# Substitutions in an antibody Fv against a transposase

The target is a transposase, possibly just one domain of it: MDILRHSYRKKGQIEFWFDEFPHSPAVLTPIRHYYFVRYVKWSRHDPPVTRKDLEKMEILANTMLGTLQDYRKRKAYKSPLS

The starting Fv: VH: QVQLVQSGAEVKKPGASVKVSCKASGYTFTSYKMHWVRQAPGQGLEYMGWINPRNGRTNYAQKFQGRVTMTRDTSISTVYMEVRRLRSDDTAVYYCATLGRRLAVWGQGTLVTVSS VL: DIVMTQSPSSLSASVGDRVTITCRASQNIYFLLHWYQHEPGKAPKLLIYAADKLAGGVTSRFSGSGSGTDFTLTISTLQPEDFATYYCLQSAGLTYTFGGGTKVDIK

The site spans the target's N-terminal segment (M1 to Y8), a loop bearing D19 and E20, and a helical surface from K56 to R72. Initially, the light chain's CDR-L1 lay against the helical surface, light-chain K53 formed a salt bridge with target E20, and heavy-chain R102 formed another with target D2.

All structures and binding changes here were computed by a predictive model, not measured. Residues are numbered sequentially along each chain. Each mutant was built on, and compared with, the incumbent, meaning the best design so far.

## 1. Heavy-chain Y32F + light-chain F31L + A92L

Heavy-chain Y32 had no steady contact. Light-chain F31 packed against target K56, I59 and L60, while A92 grazed T63, L68 and R72. This mutant was classified as strongly affinity-reducing in the prediction. The model could not place it confidently. Losing the F31 ring may have cost packing, but the substitutions were not separated.

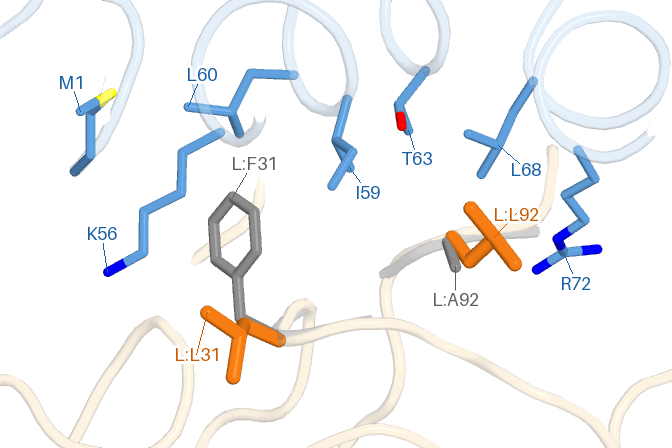
Light-chain F31L + A92L overlaid on the earlier pose near target I59, L60 and L68, with old side chains gray, new ones orange and target residues blue. Throughout, dashed lines are the polar contacts of just the one model drawn; the text follows the consensus of the predictions, so the two can differ.

## 2. Heavy-chain S31G + R101L + light-chain N28D

Heavy-chain S31 lacked steady contacts and R101 rested on target T63; light-chain N28 hydrogen-bonded through its backbone to target R72. Much tighter binding was computed, and this mutant became the incumbent.

Heavy-chain L101 packed on target L60 and T63 and made a backbone hydrogen bond to D2, while G31 brushed target H6. Heavy-chain Y32 and K33 gained hydrogen bonds to the backbones of target L4 and M64, respectively. Light-chain D28 kept the R72 bond, although Q27 lost its own. Leucine plausibly suited this largely nonpolar patch better than charged arginine, but the credit belongs to the set.

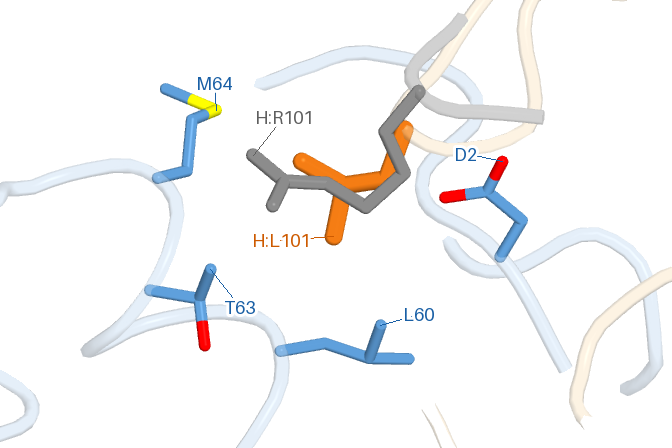
Heavy-chain R101L with target D2, L60, T63 and M64.

## 3. Heavy-chain G100L + light-chain L32F + L94D

Heavy-chain G100 lightly touched target D2 and I3. Light-chain L32 packed on target I59 and T63, and L94 skimmed G66. The variant probably bound far worse, by prediction, and had no reliable pose. Either enlarged side chain might have crowded the interface.

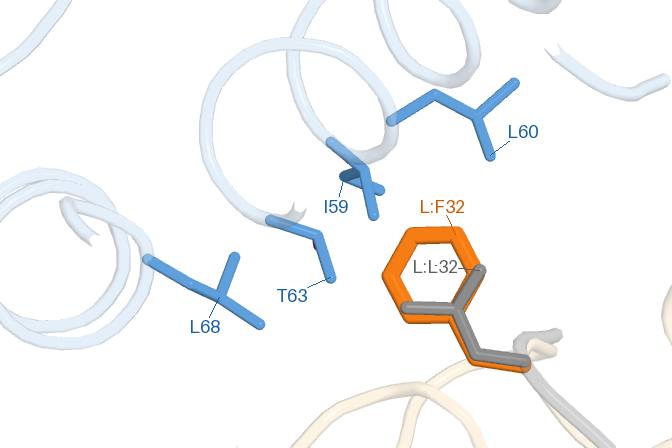
Light-chain L32F overlaid on the earlier pose near target I59 and T63.

## 4. Heavy-chain K33Y + light-chain D28N + Y96S

Heavy-chain K33 bonded to the backbone of target M64, light-chain D28 bonded to target R72, and light-chain Y96 had no steady partner. The modelled grip loosened sharply.

Heavy-chain Y33 packed on target H6 and M64 but lacked lysine's hydrogen bond. Light-chain N28 kept the R72 bond and Q27 regained one, yet light-chain Y49 lost its packing on target M1 and K53 its salt bridge to E20. The new contacts apparently did not repay these losses.

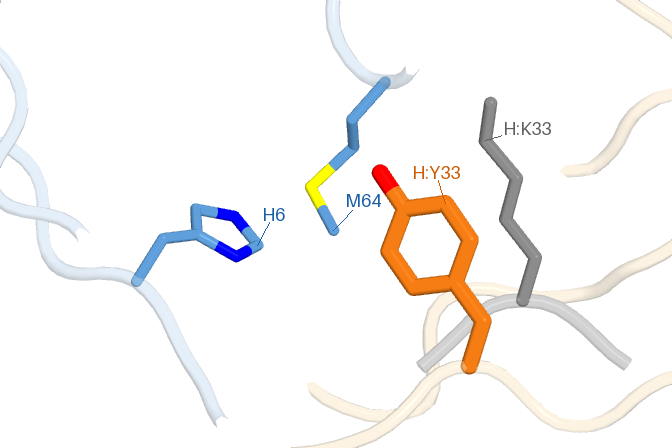
Heavy-chain K33Y with target H6 and M64.

## 5. Heavy-chain L101I + light-chain L32V + Y49F

Heavy-chain L101 contacted target D2, L60 and T63. Light-chain L32 lay on target I59 and T63, while framework residue Y49 packed on M1 and hydrogen-bonded to D19. The predicted classification was strongly affinity-reducing, with no dependable pose. Even conservative substitutions alter chemistry: isoleucine and valine branch closer to the backbone, and phenylalanine lacks a hydroxyl. Any of these could have mattered.

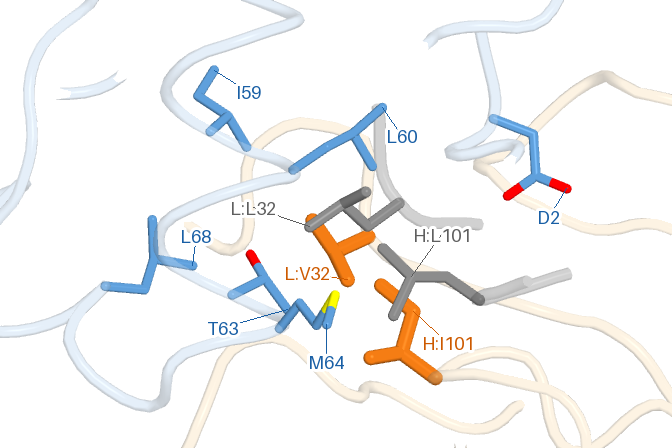
Heavy-chain L101I and light-chain L32V with target D2, I59, L60 and T63.

## 6. Heavy-chain Y32H + light-chain Y30E

Heavy-chain Y32 packed on target L4 and bonded to its backbone; light-chain Y30 covered target I59, L68 and R72. Binding was computed to be tighter, making this the incumbent.

Heavy-chain H32 kept the hydrogen bond without the packing. Light-chain E30 still touched target I59, gave up L68, and joined light-chain D28 in forming salt bridges with R72. Charge pairing offered a tempting explanation, but either substitution could have been responsible.

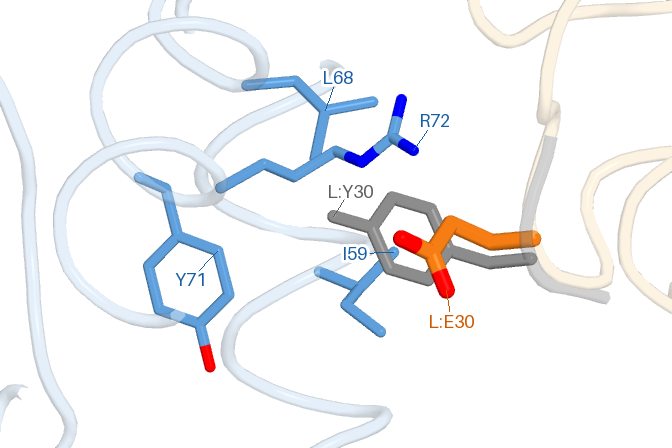
Light-chain Y30E with target I59, L68, Y71 and R72.

## 7. Heavy-chain R102K + light-chain L32G + Y49N

Heavy-chain R102 held target D2 through packing, a backbone hydrogen bond and a salt bridge. Light-chain L32 met target I59 and T63, and Y49 met M1, D2 and D19. Predicted binding was far worse, and the placement uncertain. Lysine preserved the charge, but the smaller light-chain residues probably left gaps.

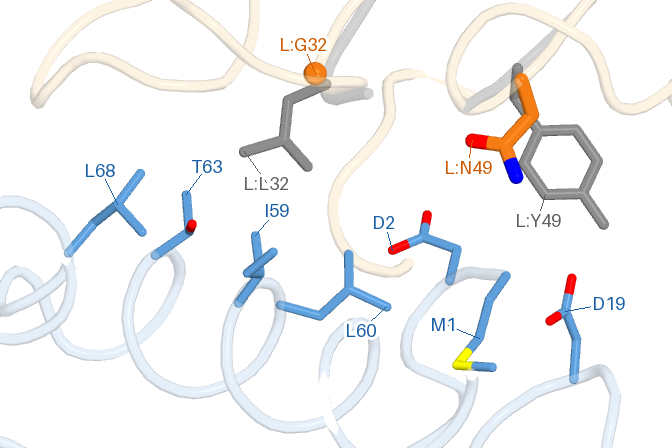
Light-chain Y49N + L32G overlaid on the earlier pose near target M1, D19, I59 and T63.

## 8. Heavy-chain L99H + light-chain Y49M

Heavy-chain L99 only grazed target D2, whereas light-chain Y49 packed on target M1, D2 and D19 and hydrogen-bonded to D19. The expected grip slackened greatly, and no convincing pose emerged. Methionine offers neither ring nor hydroxyl, though the histidine may have contributed too.

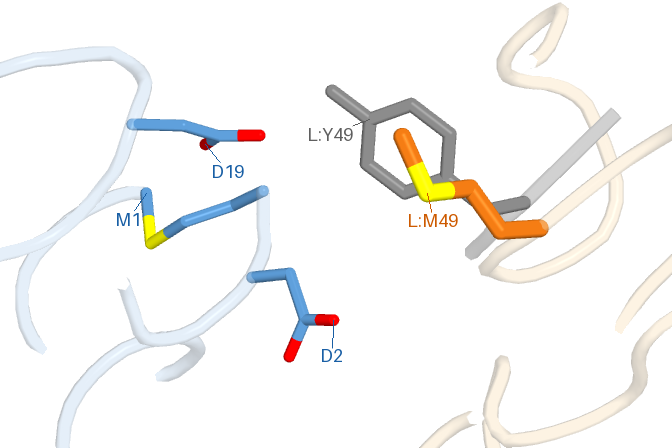
Light-chain Y49M with target M1, D2 and D19.

## 9. Heavy-chain G100F

Heavy-chain G100 sat just within reach of target D2 and I3. This single substitution was predicted to be strongly affinity-reducing and left the pose unresolved. Together with mutant 3, it suggested that the loop needs glycine's small size or backbone flexibility here.

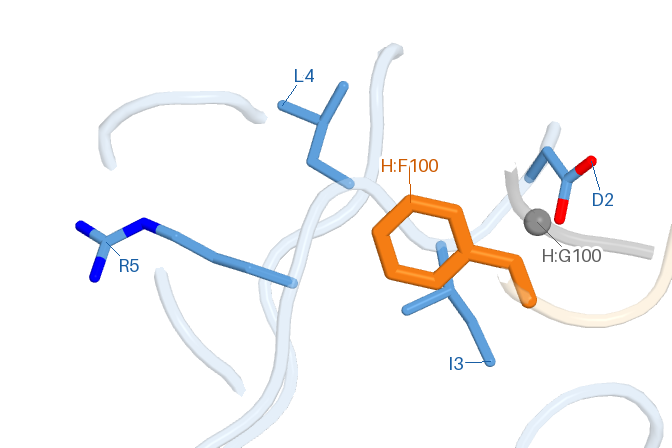
Heavy-chain G100F with target D2, I3, L4 and R5.

## 10. Light-chain F31L

Light-chain F31 rested on target K56, I59 and L60. Much weaker binding was computed, without a trustworthy pose. Hydrophobicity alone was evidently insufficient; the broad, flat ring probably covered the helix as leucine could not. This substitution might by itself have accounted for mutant 1.

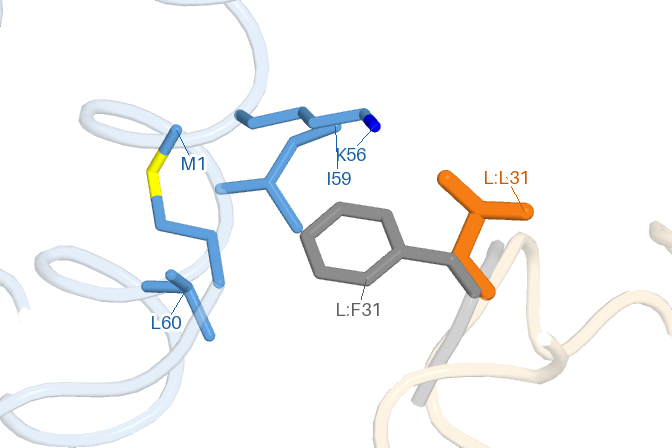
Light-chain F31L overlaid on the earlier pose near target K56, I59 and L60.

## 11. Light-chain F31G + S91A

Light-chain F31 covered the same helical patch, and S91 brushed target T63. According to the model, this variant bound far worse and could not be reliably placed. Removing the ring again was the likelier cause, although S91A was not tested alone.

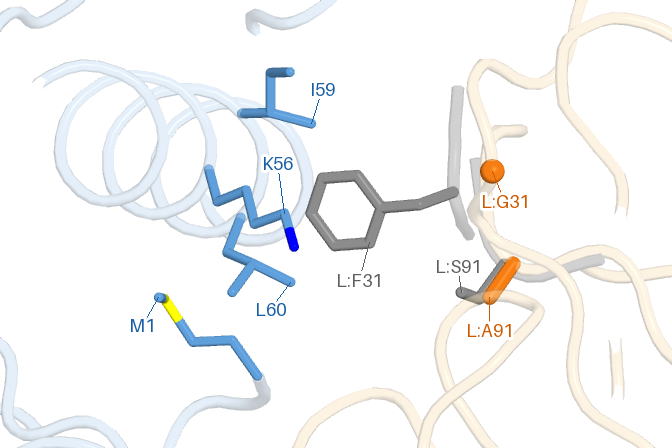
Light-chain F31G + S91A overlaid on the earlier pose near target K56, I59 and L60.

## 12. Light-chain D28W + S91L

Light-chain D28 engaged target R72 by backbone bond, packing and salt bridge; S91 lay at the edge of target T63. The predicted grip loosened greatly, with no confident placement. Lost charge or added bulk at either position might explain it.

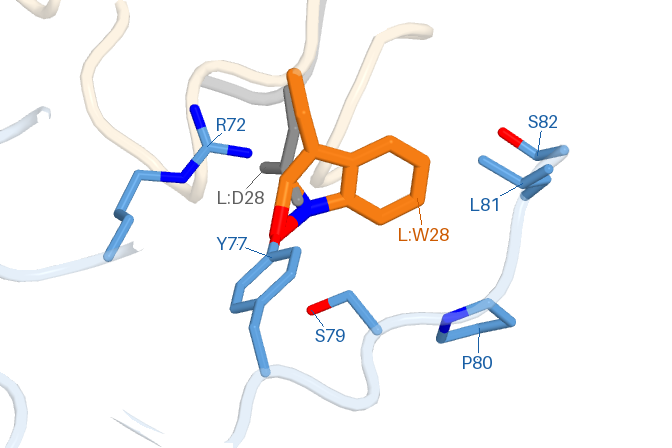
Light-chain D28W with target R72, Y77 and nearby C-terminal residues.

## 13. Heavy-chain L101Y

Heavy-chain L101 bonded through its backbone to target D2 and packed on T63. The computed classification was strongly affinity-reducing, and the pose was uncertain. A rigid ring probably fitted poorly between the target's N-terminus and helix.

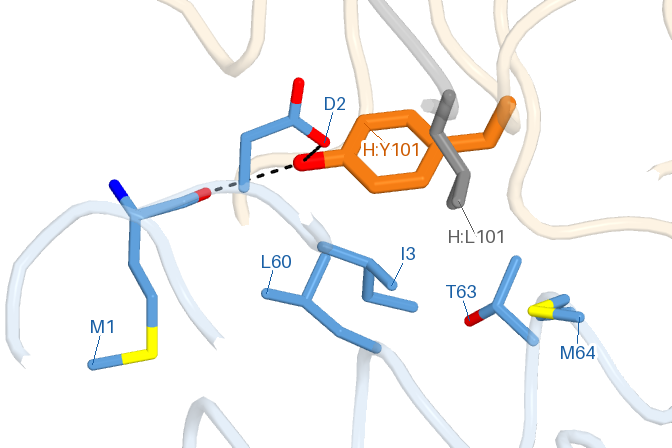
Heavy-chain L101Y with target D2, I3, L60 and T63.

## 14. Heavy-chain G100N + L101R + light-chain Y49G

Heavy-chain G100 and L101 and light-chain Y49 all bordered target D2, with L101 also reaching T63 and Y49 reaching M1 and D19. Far weaker binding was computed, with no credible pose. The starting design had accommodated arginine at heavy-chain 101, so its return alone seemed unlikely to explain the lost pose.

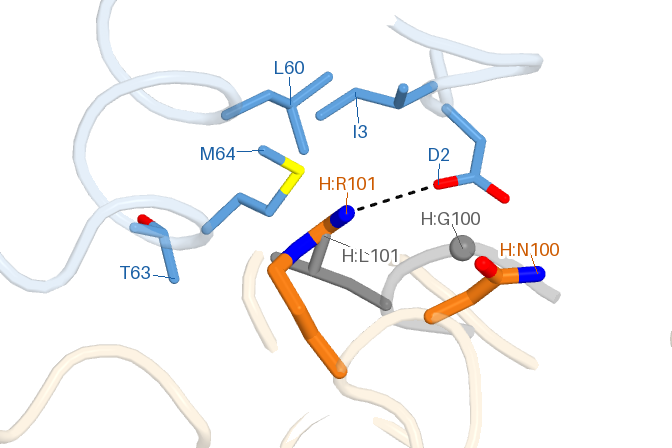
Heavy-chain L101R + G100N with target D2, I3, L60 and T63.

## 15. Light-chain E30Y

Light-chain E30 packed on target I59 and formed a salt bridge with R72. The variant was predicted to bind better and became the incumbent.

The restored tyrosine spanned target I59, L68 and R72, although light-chain D28 stopped packing on R72. Broad aromatic coverage seemed worth more than the charge pair. This mutant differed from mutant 2 only by heavy-chain Y32H, which pointed to histidine as the source of the gain in mutant 6. The contacts did not explain why.

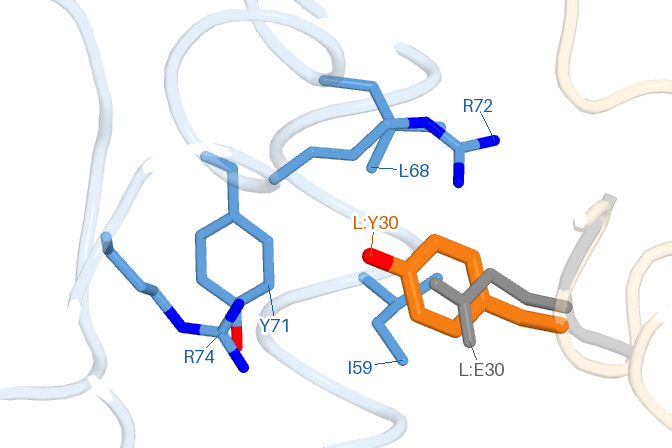
Light-chain E30Y with target I59, L68, Y71 and R72.

## 16. Heavy-chain L101H

Heavy-chain L101 packed on target D2, I3 and T63 and made its backbone bond to D2. The modelled grip weakened greatly.

H101 kept that bond, added hydrogen bonds to target D2 and the M1 backbone, and packed on D2 and L60. However, heavy-chain H32, K33 and R54 lost interactions with target L4, M64 and Y8, respectively. The local gains probably came at the price of shifting the heavy chain.

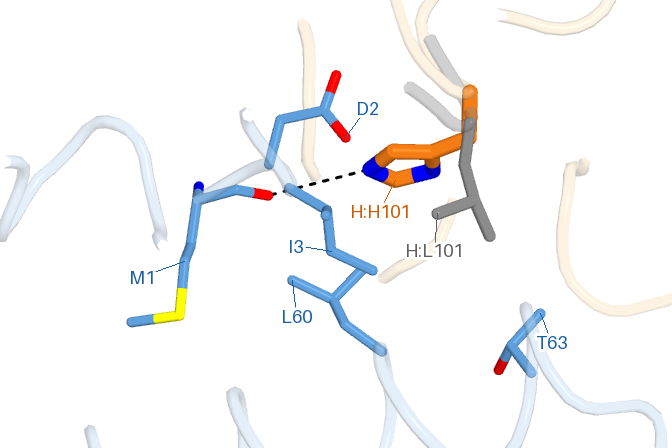
Heavy-chain L101H with target M1, D2, I3, L60 and T63.

## What the predictions favor

Mutant 15 was the best overall, with a confidently modelled interface and far better predicted binding than the start. It carried heavy-chain S31G + Y32H + R101L and light-chain N28D: VH: QVQLVQSGAEVKKPGASVKVSCKASGYTFTGHKMHWVRQAPGQGLEYMGWINPRNGRTNYAQKFQGRVTMTRDTSISTVYMEVRRLRSDDTAVYYCATLGLRLAVWGQGTLVTVSS VL: DIVMTQSPSSLSASVGDRVTITCRASQDIYFLLHWYQHEPGKAPKLLIYAADKLAGGVTSRFSGSGSGTDFTLTISTLQPEDFATYYCLQSAGLTYTFGGGTKVDIK

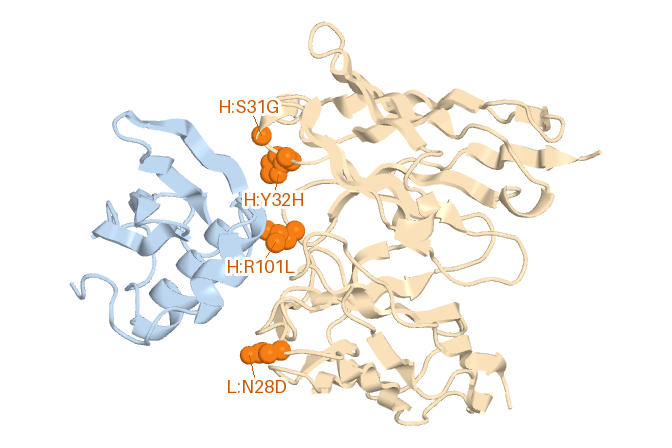
The final complex, with the target pale blue, the binder pale orange and side chains differing from the start shown as orange spheres.

On the target's helical surface, the predictions favor aromatic coverage from light-chain Y30 and F31, with light-chain L32 against target I59 and T63. At the target's N-terminus, they favor glycine at heavy-chain 100, leucine at 101, and histidine at 32 bonding to the L4 backbone.

Polar contacts completed the modelled interface: heavy-chain R102 with target D2, K33 with the M64 backbone and R54 with Y8, and light-chain D28 with target R72, Y49 with D19 and K53 with E20. These look worth preserving, although none was tested by a single substitution.

The predictions argue against bulk at heavy-chain 100, rings at heavy-chain 101, shrinking light-chain F31, and trading light-chain Y30 for a salt bridge. They also disfavor new local contacts that cost hydrogen bonds elsewhere in the interface.